Client: What surface of the target does this nanobody cover?

Consultant: The target is a toxin from candidate-phyla bacteria, and the nanobody covers its N-terminal segment, a helix end with the following loop, and neighbouring strands. All structures and binding effects here are computed with a model, not measured.

Client: Here is the target: MGYSINFNVEKNQLLKESRGICFDDVINALERHMLVGNVGHPKQSKYPNQALFLIEIEAYIYVVPYVINKEKKEIYLKTVFPSRKYTKLYRRKE

And the starting nanobody: DVQLVESGGGLVQPGGSLRLSCAASGFTISTYFMGWFRQAPGKEREFIGSIIPNTGVPFYAVSEKGRFTISRDNSKNTLYLQMNSLRPEDTAVYYCAATADTRYGARYYWGQGTLVTVSS

Computed backbone of the complex, before any changes:
Amino acid sequence: MGYSINFNVEKNQLLKESRGICFDDVINALERHMLVGNVGHPKQSKYPNQALFLIEIEAYIYVVPYVINKEKKEIYLKTVFPSRKYTKLYRRKE
Amino acid sequence: DVQLVESGGGLVQPGGSLRLSCAASGFTISTYFMGWFRQAPGKEREFIGSIIPNTGVPFYAVSEKGRFTISRDNSKNTLYLQMNSLRPEDTAVYYCAATADTRYGARYYWGQGTLVTVSS
Repeated sequence: MGYSINFNVEKNQLLKESRGICFDDVINALERHMLVGNVGHPKQSKYPNQALFLIEIEAYIYVVPYVINKEKKEIYLKTVFPSRKYTKLYRRKE
Repeated sequence: DVQLVESGGGLVQPGGSLRLSCAASGFTISTYFMGWFRQAPGKEREFIGSIIPNTGVPFYAVSEKGRFTISRDNSKNTLYLQMNSLRPEDTAVYYCAATADTRYGARYYWGQGTLVTVSS
């Protein structure tokens, strides 16, 4: 039995309305592609239990900060935002 | 060079179990996303699950009903898919996949696949 992926439903709605991309899109992308990266949060002292999923959606890389709750067996997504830096690094040519 | 080689597929009776292996070379599996997909004839490729690098935490497709378990053995650089209570609808080619993080972009690697046939 593995971990479930979860998120705040109200945050999901806000992201959809404000940015045009939300956690549902992250889930869909996961199920159509593999994640392209997993990196520790650059400010570990401030966010010691956070890491970043890097996921490709329509040729752009999105950063998805998340935490792992071992007691609930839960991967909890905090937000999602596009990254020019990672898009340049992960630029894909077919 | 990165290589992924699946093995362990074959013919199994309904209700049976099978463990698939994916031997990786050219990279250390604990630092990359590794996962399993399958494709039944005439259907689109379906995500089964993946394992988070470094932590080893597995996660699965929303539709997955808990019959499959993903694990890895870092000392053998090998990813596993344990499949239990197999049904005829599990018949598919099973693929191991990895996302290699390079300084200049992501690369997606797929194995050649291993066929699992569930039939009496």

Numbering runs sequentially along each chain, not by an antibody scheme. How do the binder mutations isoleucine 52 to alanine and tyrosine 104 to lysine together affect predicted binding?

Consultant: In CDR2, Ile52 rests against target Phe53, Tyr66 and Ile75; in CDR3, Tyr104 grazes target Arg91. Predicted binding suffers badly. No reliable pose emerges; lost hydrophobic bulk may matter, but either mutation could be responsible.

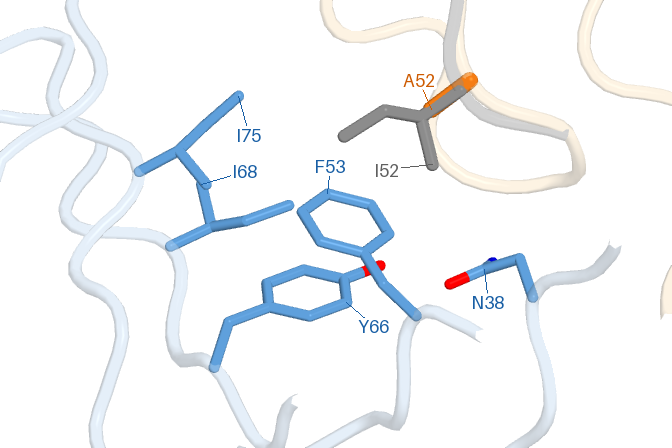
Isoleucine 52 to alanine, overlaid on the earlier pose near target Phe53, Tyr66 and Ile75, with the old side chain gray, the new orange and target residues blue. Throughout, dashed lines are the polar contacts of just the one model drawn; the text follows the consensus of the predictions, so the two can differ.

Client: Is proline 53 to leucine with tyrosine 108 to leucine expected to gain binding?

Consultant: CDR2's Pro53 brushes target Asn38, while CDR3's Tyr108 contacts target Val36 and hydrogen-bonds to target Glu56. No, a large loss is predicted. The candidate cannot be placed confidently, so contacts offer no explanation.

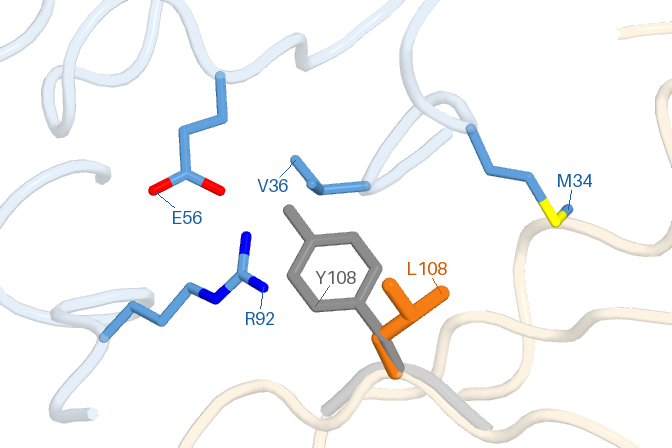
Tyrosine 108 to leucine, overlaid on the earlier pose near target Val36 and Glu56.

Client: Is phenylalanine 33 to tyrosine with tyrosine 108 to asparagine modelled as a weaker or stronger partner?

Consultant: CDR1's Phe33 lies against target Leu35, Gly37, Asn38 and Phe53; Tyr108 meets target Val36 and Glu56. Stronger, the prediction suggests, and this becomes the current lead.

The pose shifts. Tyr33 hydrogen-bonds to the backbone of target Leu30 and nestles against that residue and target His33 and Leu35, while Asn108 only skims target His33. Binder Ser50 and the Pro53 backbone gain hydrogen bonds to target His33 and Asn38 respectively. The added hydroxyl plausibly anchors this arrangement, though the mutations' effects are not separated.

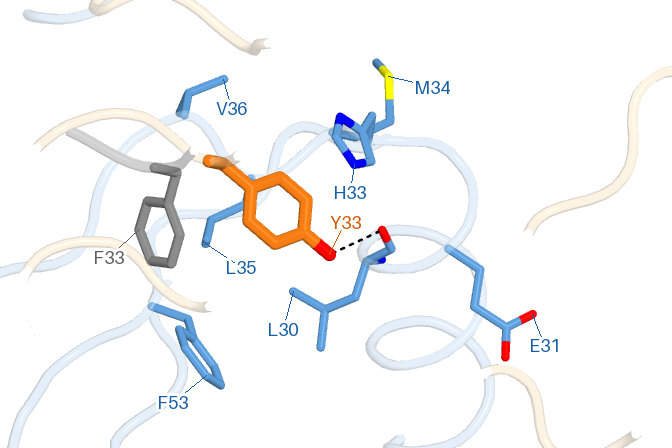
Phenylalanine 33 to tyrosine, with target Leu30, His33 and Leu35.

Client: Is the target predicted to be bound less tightly after isoleucine 52 to valine and threonine 99 to serine?

Consultant: Ile52 now contacts target Phe53, and CDR3's Thr99 hydrogen-bonds to target His33. No, about equally tightly by prediction, so the current lead stays. Val52 retains its contact, and Ser99 bonds to the target's Leu35 backbone. Both probably preserve enough of the original chemistry.

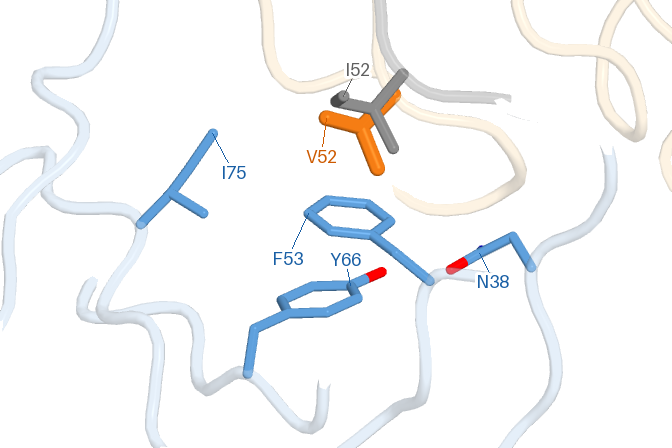
Isoleucine 52 to valine, beside target Phe53.

Client: What is the effect of proline 58 to alanine?

Consultant: CDR2's Pro58 shares a backbone-to-backbone hydrogen bond with target Tyr3. Favourable: predicted binding improves, making this the current lead. Ala58 keeps the bond, and binder Phe59 regains a contact with target Ile75. Removing proline's constraint may let this stretch settle better.

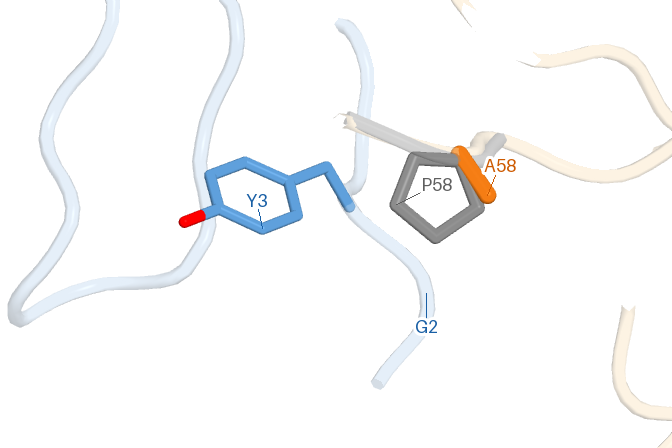
Proline 58 to alanine, with target Gly2 and Tyr3.

Client: Should arginine 103 to serine count as a predicted gain of binding?

Consultant: CDR3's Arg103 leans on target Tyr90. No, it is predicted to lose binding. Ser103 makes no lasting contact, probably being too short, and binder Ser50 loses its bond to target His33.

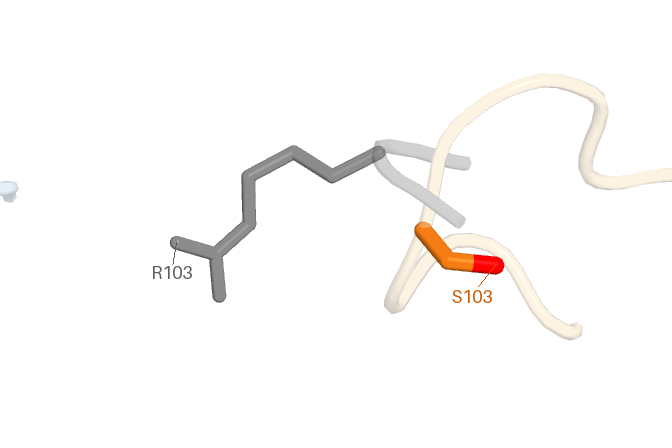
Arginine 103 to serine, with the old binder overlaid on the new pose.

Client: Is tyrosine 33 to leucine with threonine 102 to proline expected to be weaker or stronger?

Consultant: Tyr33 bonds to target Leu30; CDR3's Thr102 lightly touches target Val36 and Tyr90. Much weaker, by prediction. In a shifted pose, Leu33 meets target Leu35 and Asn38, and Pro102 meets target Val39, Leu54, Tyr86 and Tyr90. The new packing apparently cannot replace the hydrogen bonds lost at binder positions 33, 50 and 53.

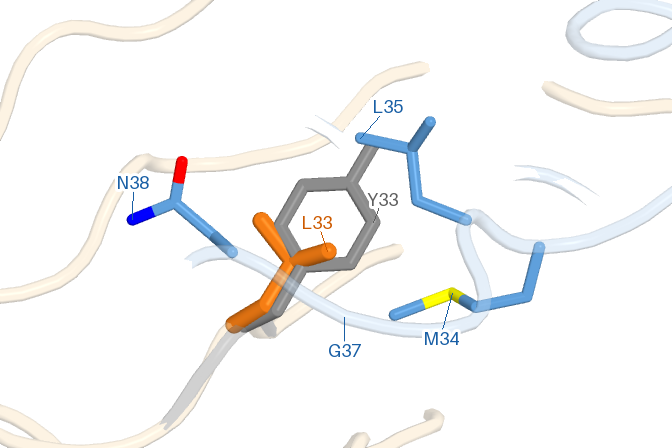
Tyrosine 33 to leucine near target Leu35 and Asn38, with the old binder overlaid on the new pose.

Client: Will tyrosine 33 to isoleucine with threonine 102 to glutamate loosen modelled binding?

Consultant: Those same contacts, with target Leu30, Val36 and Tyr90, are at stake. Yes, far looser binding is expected. The nanobody docks differently, with Ile33 around target Asn38 to Gly40 and a backbone hydrogen bond linking Glu102 to target Tyr86. Losing the tyrosine anchor may permit the move.

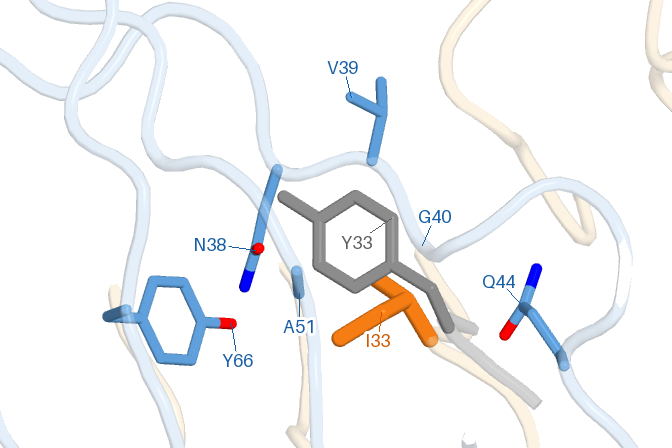
Tyrosine 33 to isoleucine near target Asn38, Val39 and Gln44, with the old binder overlaid on the new pose.

Client: How would you characterise tyrosine 33 to leucine with aspartate 101 to valine?

Consultant: Tyr33 sits among target Leu30, His33 and Leu35, and CDR3's Asp101 against target Tyr90. Very unfavourable for computed binding. Val101 contacts target Val36 and Tyr90; Leu33 keeps target His33 and Leu35 but loses Leu30, again suggesting that tyrosine's reach and hydroxyl matter.

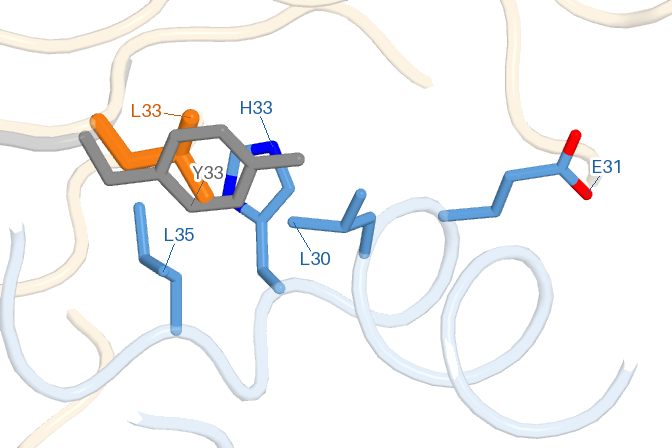
Tyrosine 33 to leucine, with target Leu30, His33 and Leu35.

Client: Is phenylalanine 59 to tyrosine with threonine 102 to glutamine a predicted gain-of-binding candidate?

Consultant: CDR2's Phe59 fits against target Ile5, Leu30 and Ile75; Thr102 skims target Val36 and Tyr90. No, modelled binding falls sharply. Tyr59 retains only target Ile5, Gln102 contacts target Tyr90, and binder Thr99 loses its bond to target His33. A hydroxyl may suit Phe59's greasy patch poorly.

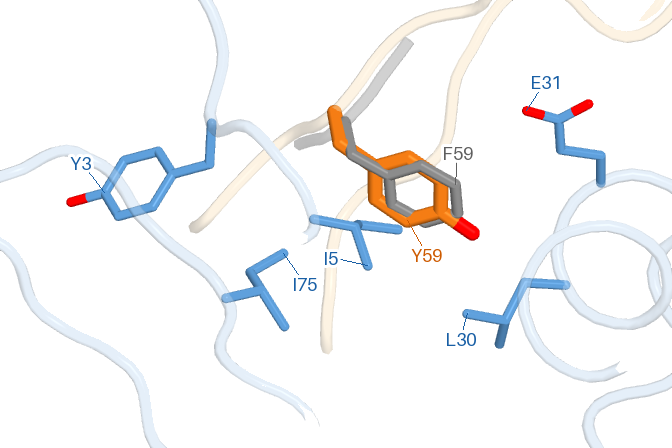
Phenylalanine 59 to tyrosine, with target Ile5, Leu30 and Ile75.

Client: Is aspartate 101 to alanine with threonine 102 to serine expected to make a weaker or stronger partner?

Consultant: Asp101 rests on target Tyr90, which Thr102 grazes along with target Val36. Stronger, it appears from the model, and this becomes the current lead. Ala101 now contacts target Val36, while Ser102 just reaches target Tyr90. A small nonpolar group may suit the valine better than a carboxylate, though either mutation could contribute.

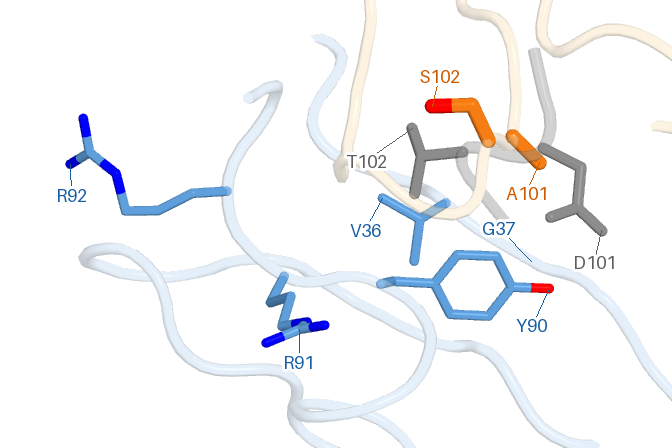
Aspartate 101 to alanine and threonine 102 to serine, with target Val36 and Tyr90.

Client: Is the target expected to be held less tightly after threonine 99 to proline?

Consultant: Thr99 hydrogen-bonds to target His33. Yes, far less tightly, the prediction indicates. Pro99 still touches that histidine, but the bonds from binder positions 99 and 50 vanish. Proline lacks the hydroxyl that threonine and serine share, and new backbone bonds to the histidine seemingly cannot compensate.

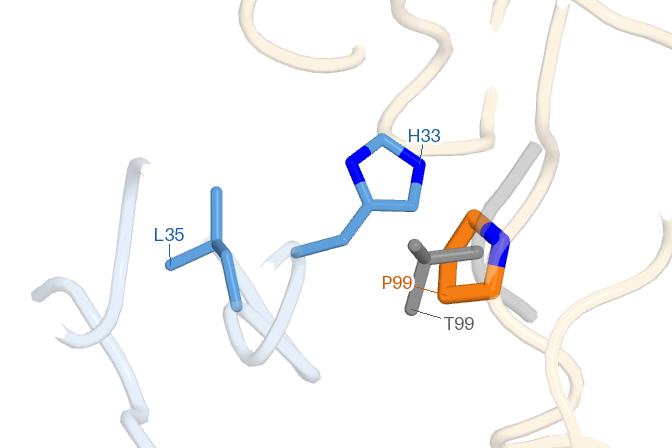
Threonine 99 to proline, with target His33 and Leu35.

Client: What do glycine 35 to aspartate and tyrosine 104 to histidine do?

Consultant: CDR1's Gly35 lies just within reach of target His33, and Tyr104 now contacts target Glu94. Predicted binding suffers greatly. With no dependable pose, crowding by the charged aspartate is only a guess.

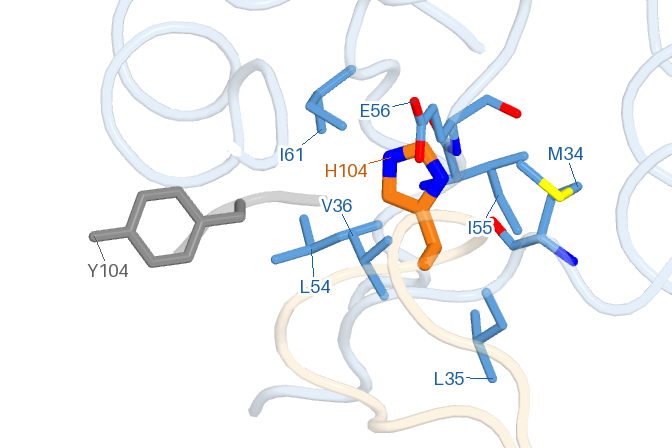
Tyrosine 104 to histidine, overlaid on the earlier pose near target Met34, Val36 and Glu56.

Client: Is a gain of binding predicted with phenylalanine 59 to aspartate and glycine 105 to lysine?

Consultant: Phe59 covers target Ile5, Leu30 and Ile75; CDR3's Gly105 brushes target Val36, Glu56, Tyr90 and Arg91. No, the computed loss is large. No convincing complex forms. Burying a charge in the hydrophobic patch is probably costly, and lysine may also be too bulky.

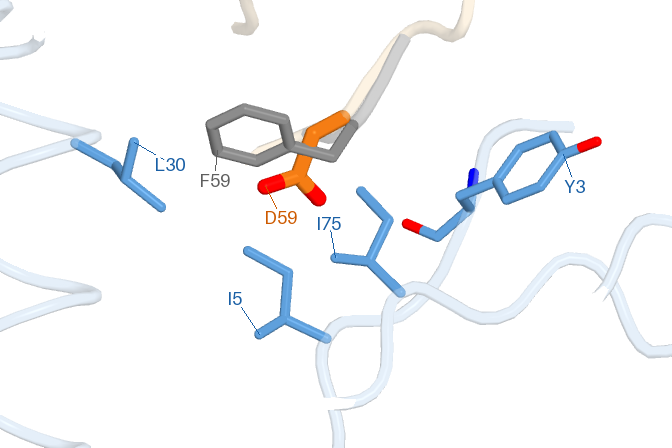
Phenylalanine 59 to aspartate, overlaid on the earlier pose near target Ile5, Leu30 and Ile75.

Client: Is tyrosine 33 to lysine modelled as weaker or stronger?

Consultant: Tyr33 bonds to the target's Leu30 backbone, beside its His33 and Leu35. Far weaker, according to the prediction. The pose is uncertain, but this lone mutation suggests that a flexible, charged chain cannot stand in for the phenol ring.

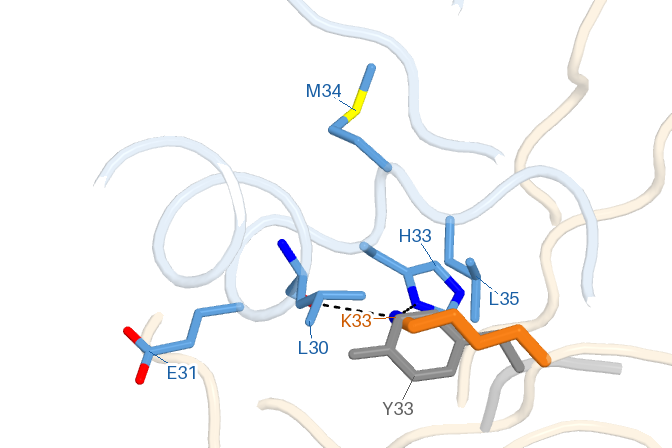
Tyrosine 33 to lysine, with target Leu30, His33 and Leu35.

Client: Will predicted binding be less tight after serine 50 to asparagine and glycine 105 to alanine?

Consultant: CDR2's Ser50 hydrogen-bonds to target His33; Gly105 skirts target Val36, Glu56, Tyr90 and Arg91. Yes, much less tight in the model. Asn50 bonds to the target's Leu30 backbone instead, Ala105 meets target Lys93, and binder Ala106 loses target Met34 and Glu56. Even modest added bulk may displace CDR3.

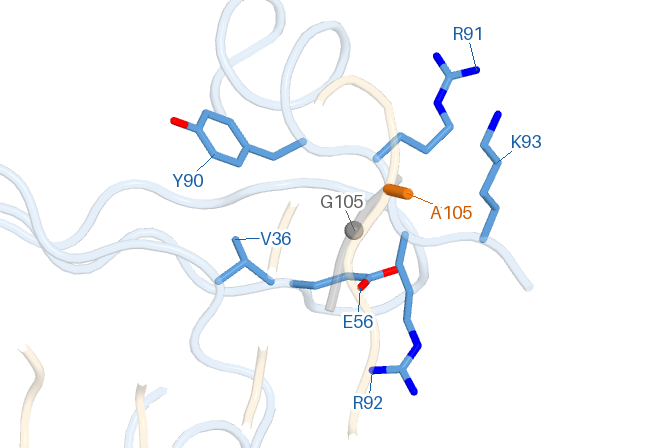
Glycine 105 to alanine, with target Val36, Glu56 and Lys93.

Client: How does computed binding respond to serine 50 to methionine with tyrosine 104 to alanine?

Consultant: Ser50 engages target His33, and Tyr104 target Glu94. Very unfavourably, the prediction says. The pose shifts: Met50 lies on target Met34 and Leu35, Ala104 scarcely reaches target Leu89, and binder Tyr33 leaves target Leu30 and His33 for target Leu52 and Phe53. The bulkier methionine may disrupt the polar network, though its effect is not isolated.

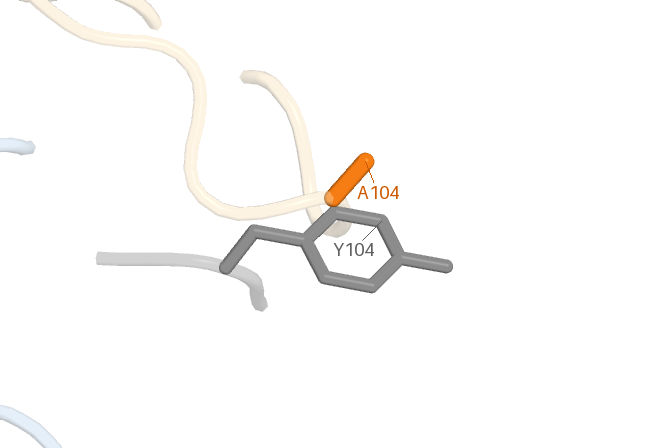
Tyrosine 104 to alanine, with the old binder overlaid on the new pose.

Client: Which candidate ranks best overall?

Consultant: The one combining phenylalanine 33 to tyrosine, proline 58 to alanine, aspartate 101 to alanine, threonine 102 to serine and tyrosine 108 to asparagine. Its predicted binding is far better than the start's, with a confidently modelled interface.

Its sequence is: DVQLVESGGGLVQPGGSLRLSCAASGFTISTYYMGWFRQAPGKEREFIGSIIPNTGVAFYAVSEKGRFTISRDNSKNTLYLQMNSLRPEDTAVYYCAATAASRYGARNYWGQGTLVTVSS

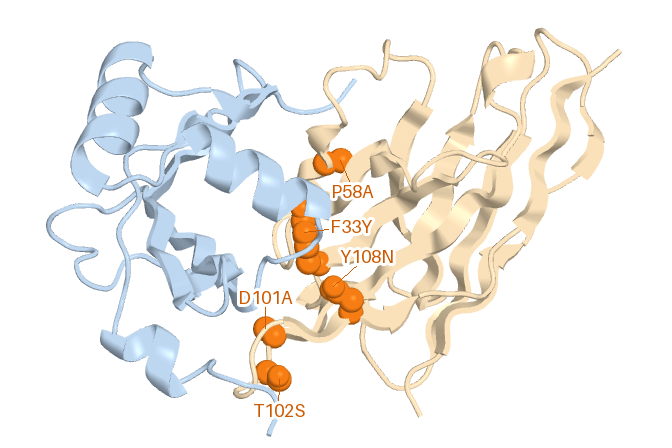
The whole final complex, with the target pale blue, the binder pale orange and side chains that differ from the start as orange spheres.

Client: So what does this target want from a binder?

Consultant: The predictions favor hydrogen bonds around target Leu30 and His33, supplied by binder Tyr33 and small hydroxyl-bearing residues at 50 and 99. Alongside, they favor hydrophobic packing: binder Phe59 against target Ile5, Leu30 and Ile75, and isoleucine or valine at 52 against target Phe53. At binder 58, whose backbone pairs with target Tyr3, alanine is preferred to proline. In CDR3, they favor the small, neutral pair Ala101 and Ser102, with Arg103 reaching target Tyr90.

They argue against aliphatic or positively charged residues at binder 33, proline at 99 and serine at 103. Polar groups at 59, larger residues at 35, 50 or 105, and replacing Tyr104 also look best avoided, though that evidence comes only from paired mutations.